# Sequence changes in a minibinder against a hydantoinase B/oxoprolinase domain-containing protein

The target was a hydantoinase B/oxoprolinase domain-containing protein.

Target sequence: MNNVTFGDDTMGYYETIAGGAGAGEGFHGRSGVHTHMTNTRITDPEILESRYPVILREFRLRENSGGGGKWRGGDGVVRSLQFRRPLSLSLLTERRVFAPYGLNGGENGERGLNLLKRKSRTVNLGGKINIAIEPGDILEIRTPGGGGFGTNSI

Starting minibinder: HLSPPKKAVFRVSSRQAERLKRIMERYYRRLKEEGADAMIGQGDGYLIDVGEESDLWANVDSYEKTLIIEFREKELTPLVRRLLRELVRVARQ

Predicted structure:
């Protein structure tokens, strides 16, 4: 779960950002660039920036965030939004404290990380938080990588 | 960049989590009153972050039932050091 909500008294916005999928017997986990989430889609960047006071700074794979193993977990993503106005931000995310587990000797995926960059300062927001946004703030969301499956045998 | 902070992790009850949140709110108000660089976040998780370099960072999460504290011991002011001690005291109960 990687849910981002922001708004003020005149508008609100939400989206769900994909993490890497876990691996299983016989398959690698899919990376989270764009996963199918029931009833959830990533808004087109041009539409996002035209309707909301944000700038999309970064949206890419979080390389090597998936856990290793015989079958590798999928990679998460990095998504960075810069805010142009004061807003209320709400995050509801998981796997920021405990990594996605590997299975049958597979390695864990990387934990998610939610960073707020304000002026010269970077703050780890944790997974579940409401916070006041100031103009120029950058929210960098790093979604979890999926857990690996099985050991690499020699 | 920065040297890694020291880290402490506690498993906490719902009652402890609520007490920890109230402590964080109280110290945040005092820190802001003194002009300190501090941020607070609220919700199902609770966060306090003190200092330009996050000299003390603490997060309590009621669903994960955890308190995580990261701190740079040599950089703590007396007020922030008291905050650290209070968080640990409650987490050990």
């Amino acid at each position: 779960m990687n849910n981002v909500t922001f708004g003020d008294d005149t508008m609100g916005y939400y989206e769900t950002i994909a993490g890497g999928a876990g691996a299983g017997e016989g398959f690698h986990g899919r990376s989270g660039v764009h996963t199918h989430m029931t009833n959830t889609r990533i808004t087109d960047p041009e539409i996002l920036e035209s309707r909301y006071p944000v700038i999309l700074r970064e949206f890419r794979l979080r390389e090597n965030s998936g856990g290793g193993g015989k079958w590798r977990g999928g990679d998460g993503v990095v998504r960075s939004l810069q805010f142009r106005r004061p807003l209320s931000l709400s995050l509801l995310t998981e796997r920021r404290v405990f990594a996605p587990y590997g299975l049958n000797g597979g390695e864990n995926g990387e934990r998610g990380l939610n960073l707020l960059k304000r002026k010269s300062r970077t703050v780890n927001l944790g997974g579940k938080i409401n916070i006041a946004i100031e103009p120029g703030d950058i929210l960098e969301i790093r979604t979890p990588g999926g857990g690996g499956f099985g050991t690499n045998s020699i | 960049h920065l040297s890694p902070p020291k880290k402490a992790v506690f498993r906490v009850s719902s009652r402890q989590a609520e007490r920890l949140k109230r402590i964080m709110e109280r110290y945040y108000r005092r820190l802001k009153e003194e002009g300190a660089d501090a941020m607070i976040g609220q919700g199902d998780g609770y966060l306090i972050d003190v200092g330009e370099e996050s000299d003390l960072w603490a997060n309590v999460d009621s669903y994960e039932k955890t308190l995580i504290i990261e701190f740079r011991e040599k950089e703590l002011t007396p007020l922030v050091r008291r905050l650290l001690r209070e968080l640990v005291r409650v987490a050990r109960q």

All structures and outcomes described here were predicted by computation, and none was measured in an experiment.

## D37T + E52A

The double mutant D37T + E52A was a poorer predicted binder than its parent, the starting design. Both positions lay in binder loops near target R121. D37 had packed against this arginine and formed a salt bridge with it, while E52 had only grazed it. The mutant could not be placed on the target with confidence. Removing negative charge around an arginine was a plausible cause, although the two changes were not separated. Neither was kept.

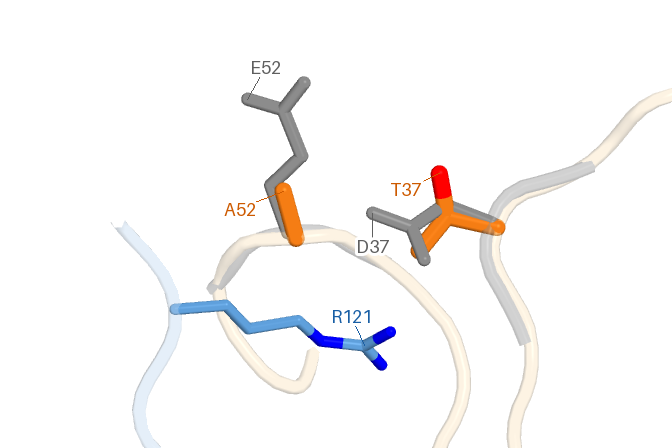
D37T + E52A laid onto the parent's pose near target R121, with old side chains in gray, new ones in orange and target residues in blue. These views use one predicted model apiece and draw its polar contacts as dashes; a bond that most other predictions lack is treated as absent in the text.

## D49L

Predicted affinity was lower with D49L. In the parent, D49 on binder strand 3 formed a salt bridge with target R121, hydrogen-bonded to it through the backbone and lay against target V123. No reliable binding pose emerged for the mutant. Leucine could in principle pack against a valine but cannot pair with a positive charge, which suggested that the carboxylate was the valuable feature. D49 was retained.

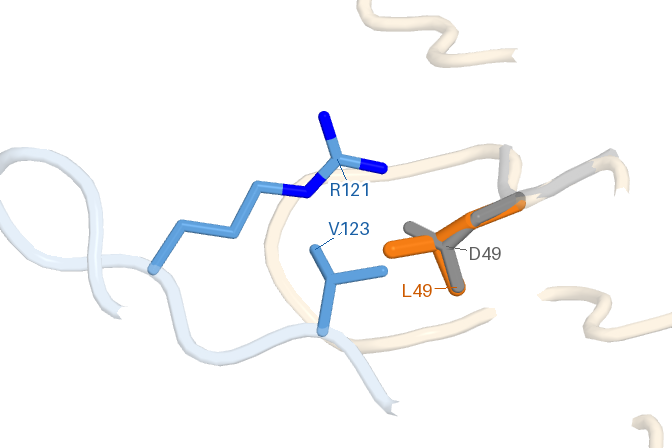
D49L laid onto the parent's pose, with target R121 and V123.

## Q42R

Q42R was predicted to improve binding. Residue 42, on binder strand 2, made a main-chain hydrogen bond to the main chain of target N130 both before and after the change. The differences appeared at binder M39, which gained packing against target R118 and I131 and lost it against R121. Because the arginine itself added no contact, any benefit may have been indirect, perhaps through a small adjustment of the strand. This mutant became the parent.

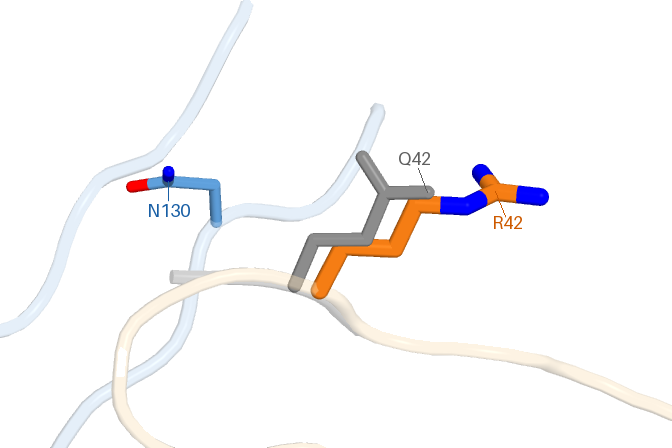
Q42R beside target N130.

## G45A + I68N

G45A + I68N came out far behind the parent in the prediction. G45, on binder strand 3, had been hydrogen-bonded backbone to backbone with target K128, and I68 on strand 5 had made a hydrophobic contact with target V97. The mutant's position on the target was uncertain. A methyl group at 45 may have crowded the close approach of the chains, and a polar amide at 68 would be a poor partner for valine. Either could have been responsible, and both were discarded.

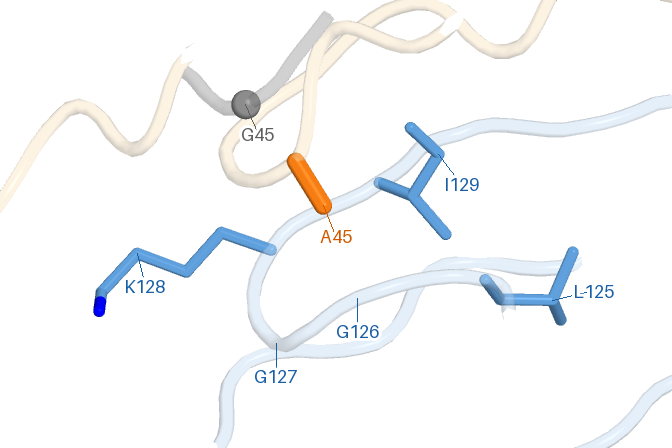
G45A laid onto the parent's pose, with target residues L125 to I129.

## R42P

R42P was predicted to be strongly deleterious. The parent's R42 was bonded to target N130 through the main chain, whereas the proline mutant yielded no dependable pose. Proline lacks an amide hydrogen and restricts backbone angles, so it probably disrupted strand 2 where it paired with the target. Arginine stayed at this position.

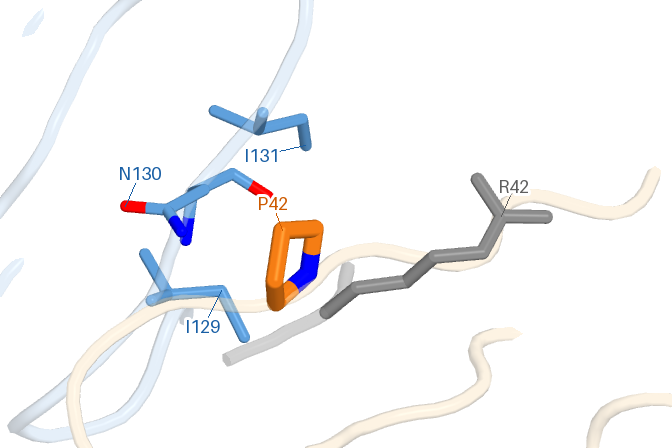
R42P laid onto the parent's pose, with target I129, N130 and I131.

## K7P + A38G

The combination K7P + A38G was a much poorer predicted binder. K7, on binder strand 1, had sat near the like charge of target R111, and A38 on strand 2 had made only marginal contact with target R121. The mutant was not docked with any certainty. Neither side chain had an obviously favorable contact to lose, but proline and glycine both tend to destabilize β-strands, so damage to the binder's own sheet was a reasonable inference. The pair was dropped without either change being assessed alone.

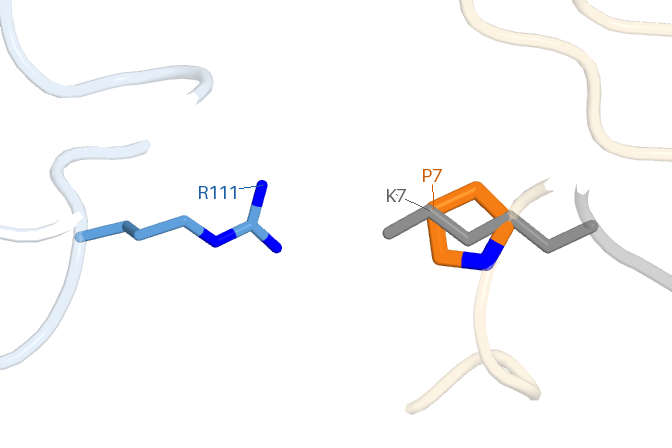
K7P laid onto the parent's pose near target R111.

## D61E

D61E gave a much higher predicted affinity. On binder strand 4, D61 had formed a salt bridge with target K128. Glutamate, longer by one methylene, gave up that pairing and instead packed against target V97 and hydrogen-bonded to the backbone of G127. The extra reach appeared to suit these two target loops.

The rest of the interface also shifted. Binder D37, M39 and E52 gained packing against target R121, while binder Y63, T66 and I68 lost theirs against target K128, F98 and V97, respectively. The gain may therefore have reflected a broader reseating of the binder. The new parent carried Q42R + D61E.

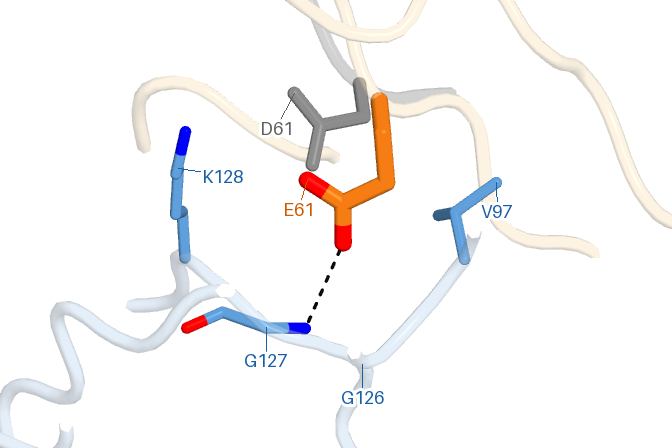
D61E with target V97, G126, G127 and K128.

## E64D

E64D was predicted to impair binding. In the current parent, E64 reached from a binder loop to pack against target V97 and F98 and form a salt bridge with K128. Aspartate lost the salt bridge and scarcely reached the two hydrophobic residues. Binder E61 also lost its packing against V97, although I68 regained that contact. As the charge was unchanged, side-chain length was the likely explanation, and E64 was kept.

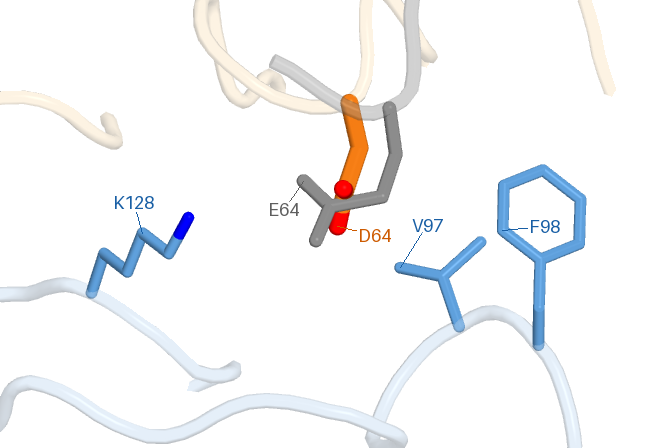
E64D with target V97, F98 and K128.

## M39F + V80T

Predicted affinity was far lower for M39F + V80T. M39, on binder strand 2, had rested against target R121 and V123, whereas V80 in helix 2 had no consistent contact with the target. No trustworthy pose was obtained. The rigid ring might have fitted poorly at the interface, or threonine might have weakened the helix, and this mutant alone could not distinguish the two. The parent was unchanged.

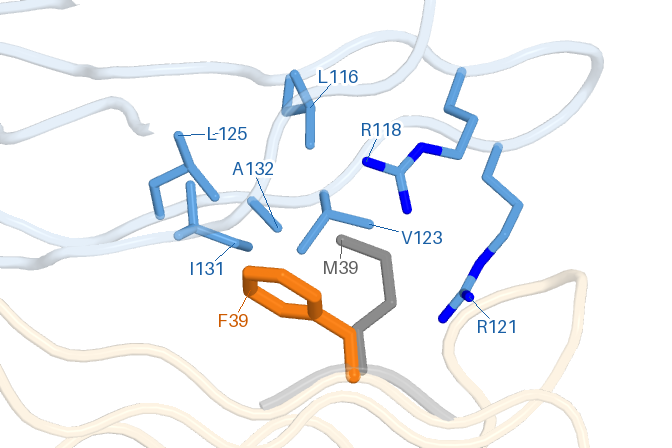
M39F from the M39F + V80T mutant laid onto the parent's pose, with target residues including L116, R118, R121, V123 and I131.

## M39F + Y63N

M39F + Y63N likewise fell far behind in the prediction. Along with the methionine that packed against target R121 and V123, it replaced Y63, a binder loop residue that only brushed target K128 in this parent. The binding pose was again unresolved. Suspicion fell on the phenylalanine shared with the previous mutant, though an effect of Y63N was not excluded. Neither change was carried forward.

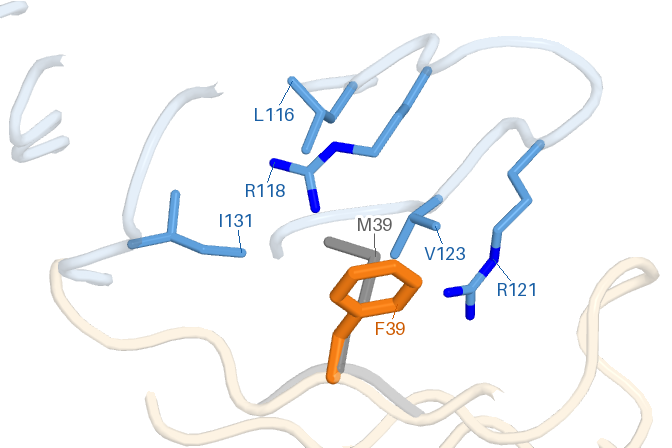
M39F from the M39F + Y63N mutant laid onto the parent's pose, with target L116, R118, R121, V123 and I131.

## M39F

On its own, M39F was predicted to impair binding severely. Phenylalanine kept the contact with target V123 but lost the one with R121. In addition, binder E52 no longer packed against R121, nor binder E61 against target V97. A flexible methionine apparently fitted this surface in a way that a bulky ring could not. M39F was thus sufficient for a large predicted loss, leaving the individual effects of V80T and Y63N unknown. M39 was retained.

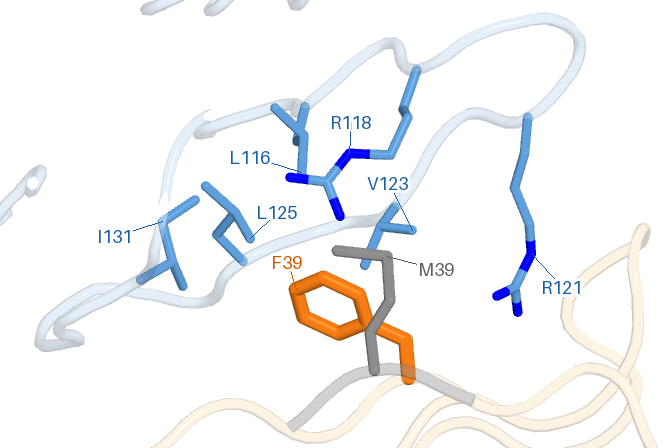
M39F with target L116, R118, R121, V123, L125 and I131.

## E52L

E52L was a poorer predicted binder than the parent. In this background, the binder loop residue E52 hydrogen-bonded to target S120 and packed against S120 and R121. Leucine made only slight contact with either, and binder D37 also lost its packing against R121. A side chain unable to hydrogen-bond seemed ill suited to this polar target loop, and the change was discarded.

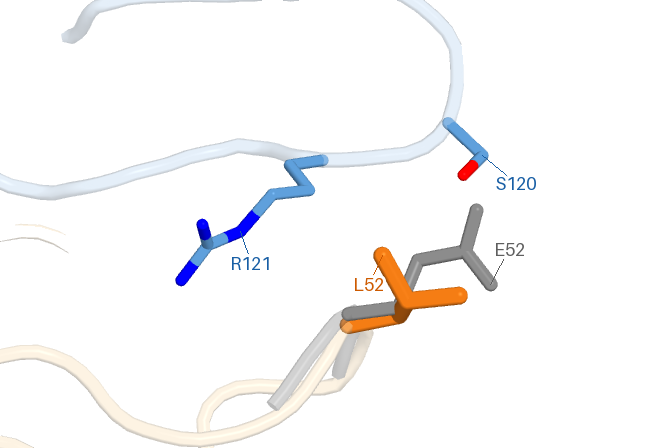
E52L beside target S120 and R121.

## R42G

With R42G, predicted affinity was much lower. Glycine preserved the main-chain pairing with target N130, but lost a further hydrogen bond that the backbone of R42 made to N130 in this parent. That difference seemed small for so large an effect. Glycine's flexibility may also have loosened strand 2, consistent with glutamine and arginine both supporting a strand better than glycine or proline. R42 remained.

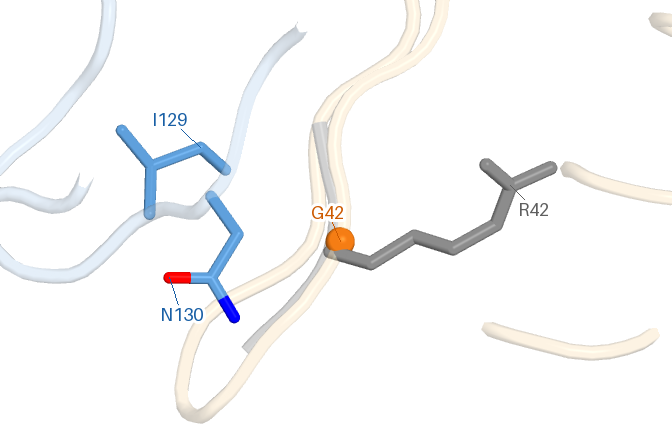
R42G with target I129 and N130.

## K7R

The conservative change K7R was predicted to be deleterious. Arginine, like lysine, placed a positive charge on binder strand 1 close to target R111. Elsewhere, binder D44 lost its packing against target K128, and binder E61 and E64 lost theirs against target V97, while I68 gained a contact with V97. The larger side chain may have displaced this side of the interface, but its own contacts did not explain the result. K7 was kept.

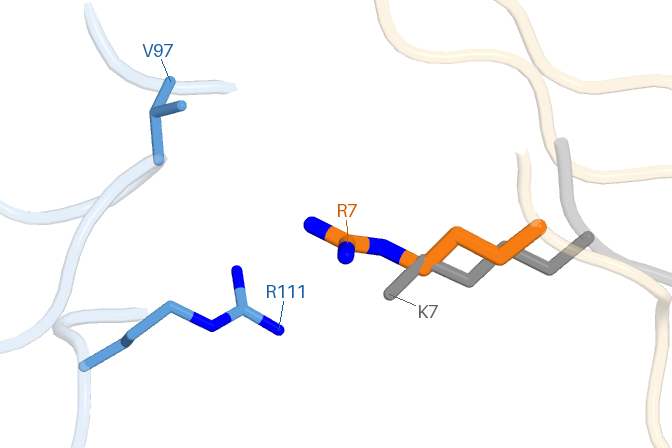
K7R with target V97 and R111.

## D44W + S54N

D44W + S54N came out ahead of the parent in the prediction. Both changes lay in binder loops. Tryptophan packed against target K128, as aspartate had, but offered a broader surface to the lysine's aliphatic chain. S54 had hardly contacted target T122, whereas the longer asparagine hydrogen-bonded to its backbone. Binder Y63 also regained packing against K128. At target R121, packing by binder D37 and E52 was lost, as was a backbone hydrogen bond from binder G51. Either change could have supplied the net gain, and both were adopted.

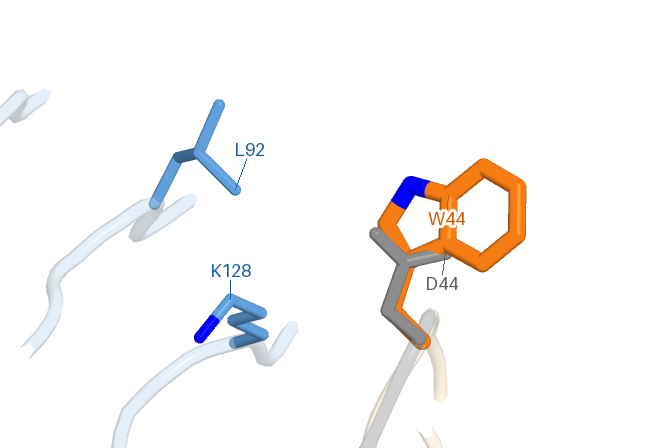
D44W with target L92 and K128.

## A38H

A38H was predicted to be highly deleterious. A38, on binder strand 2, had lain at the fringe of target R121, and the histidine mutant could not be positioned reliably. The larger ring may have crowded the binder's fold or the neighboring D37 and M39, although the contacts did not establish a cause. Alanine was retained.

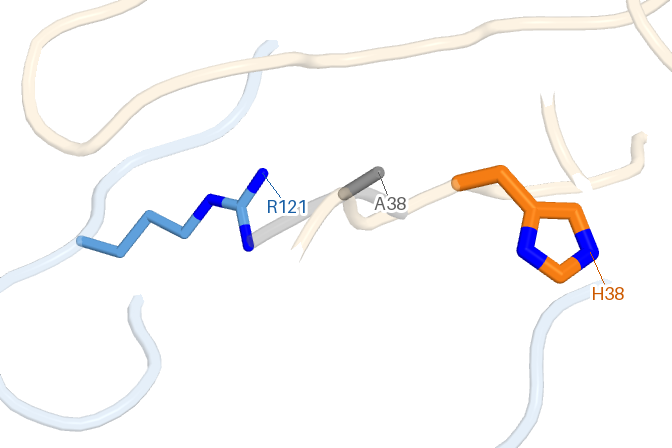
A38H laid onto the parent's pose near target R121.

## Final design

The best design carried Q42R + D44W + S54N + D61E. It was a much better predicted binder than the starting design, and its interface was modelled with confidence.

Final sequence: HLSPPKKAVFRVSSRQAERLKRIMERYYRRLKEEGADAMIGRGWGYLIDVGEENDLWANVESYEKTLIIEFREKELTPLVRRLLRELVRVARQ

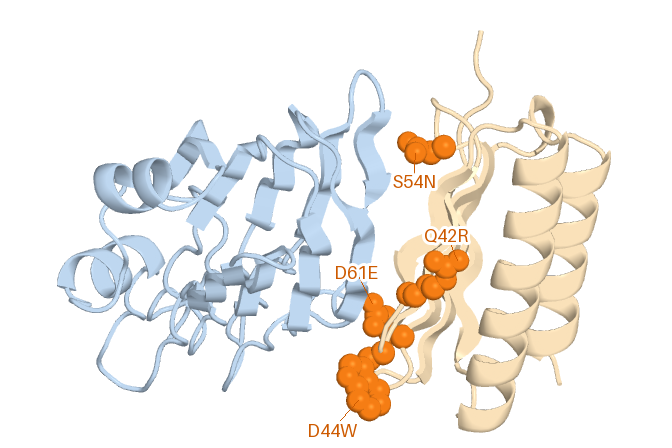
The final complex, with the target in pale blue, the binder in pale orange and the side chains that differ from the start as orange spheres.

## What the predictions favored

The predictions favored a binder sheet hydrogen-bonded to the target's main chain, with R42 pairing with target N130 and G45 with target K128. Binder W57 and N54 added bonds to the backbones of target N124 and T122. Position 42 did best with arginine and very poorly with glycine or proline.

Around target S120 and R121, acidic binder residues were preferred: D49 and D37 for salt bridges and E52 for a hydrogen bond. Beside them, the flexible M39 packed against target R121 and V123, and binder L47, which was never varied, covered target L125 and I129. Near target V97, F98, G127 and K128, glutamate was favored over aspartate at both binder positions 61 and 64, apparently for its reach. W44 against target K128 and the polar N54 were supported only as a pair.

The changes to avoid, by prediction, were leucine at binder position 49 or 52, phenylalanine at 39, histidine at 38 and arginine at 7, along with the combinations D37T + E52A, G45A + I68N and K7P + A38G.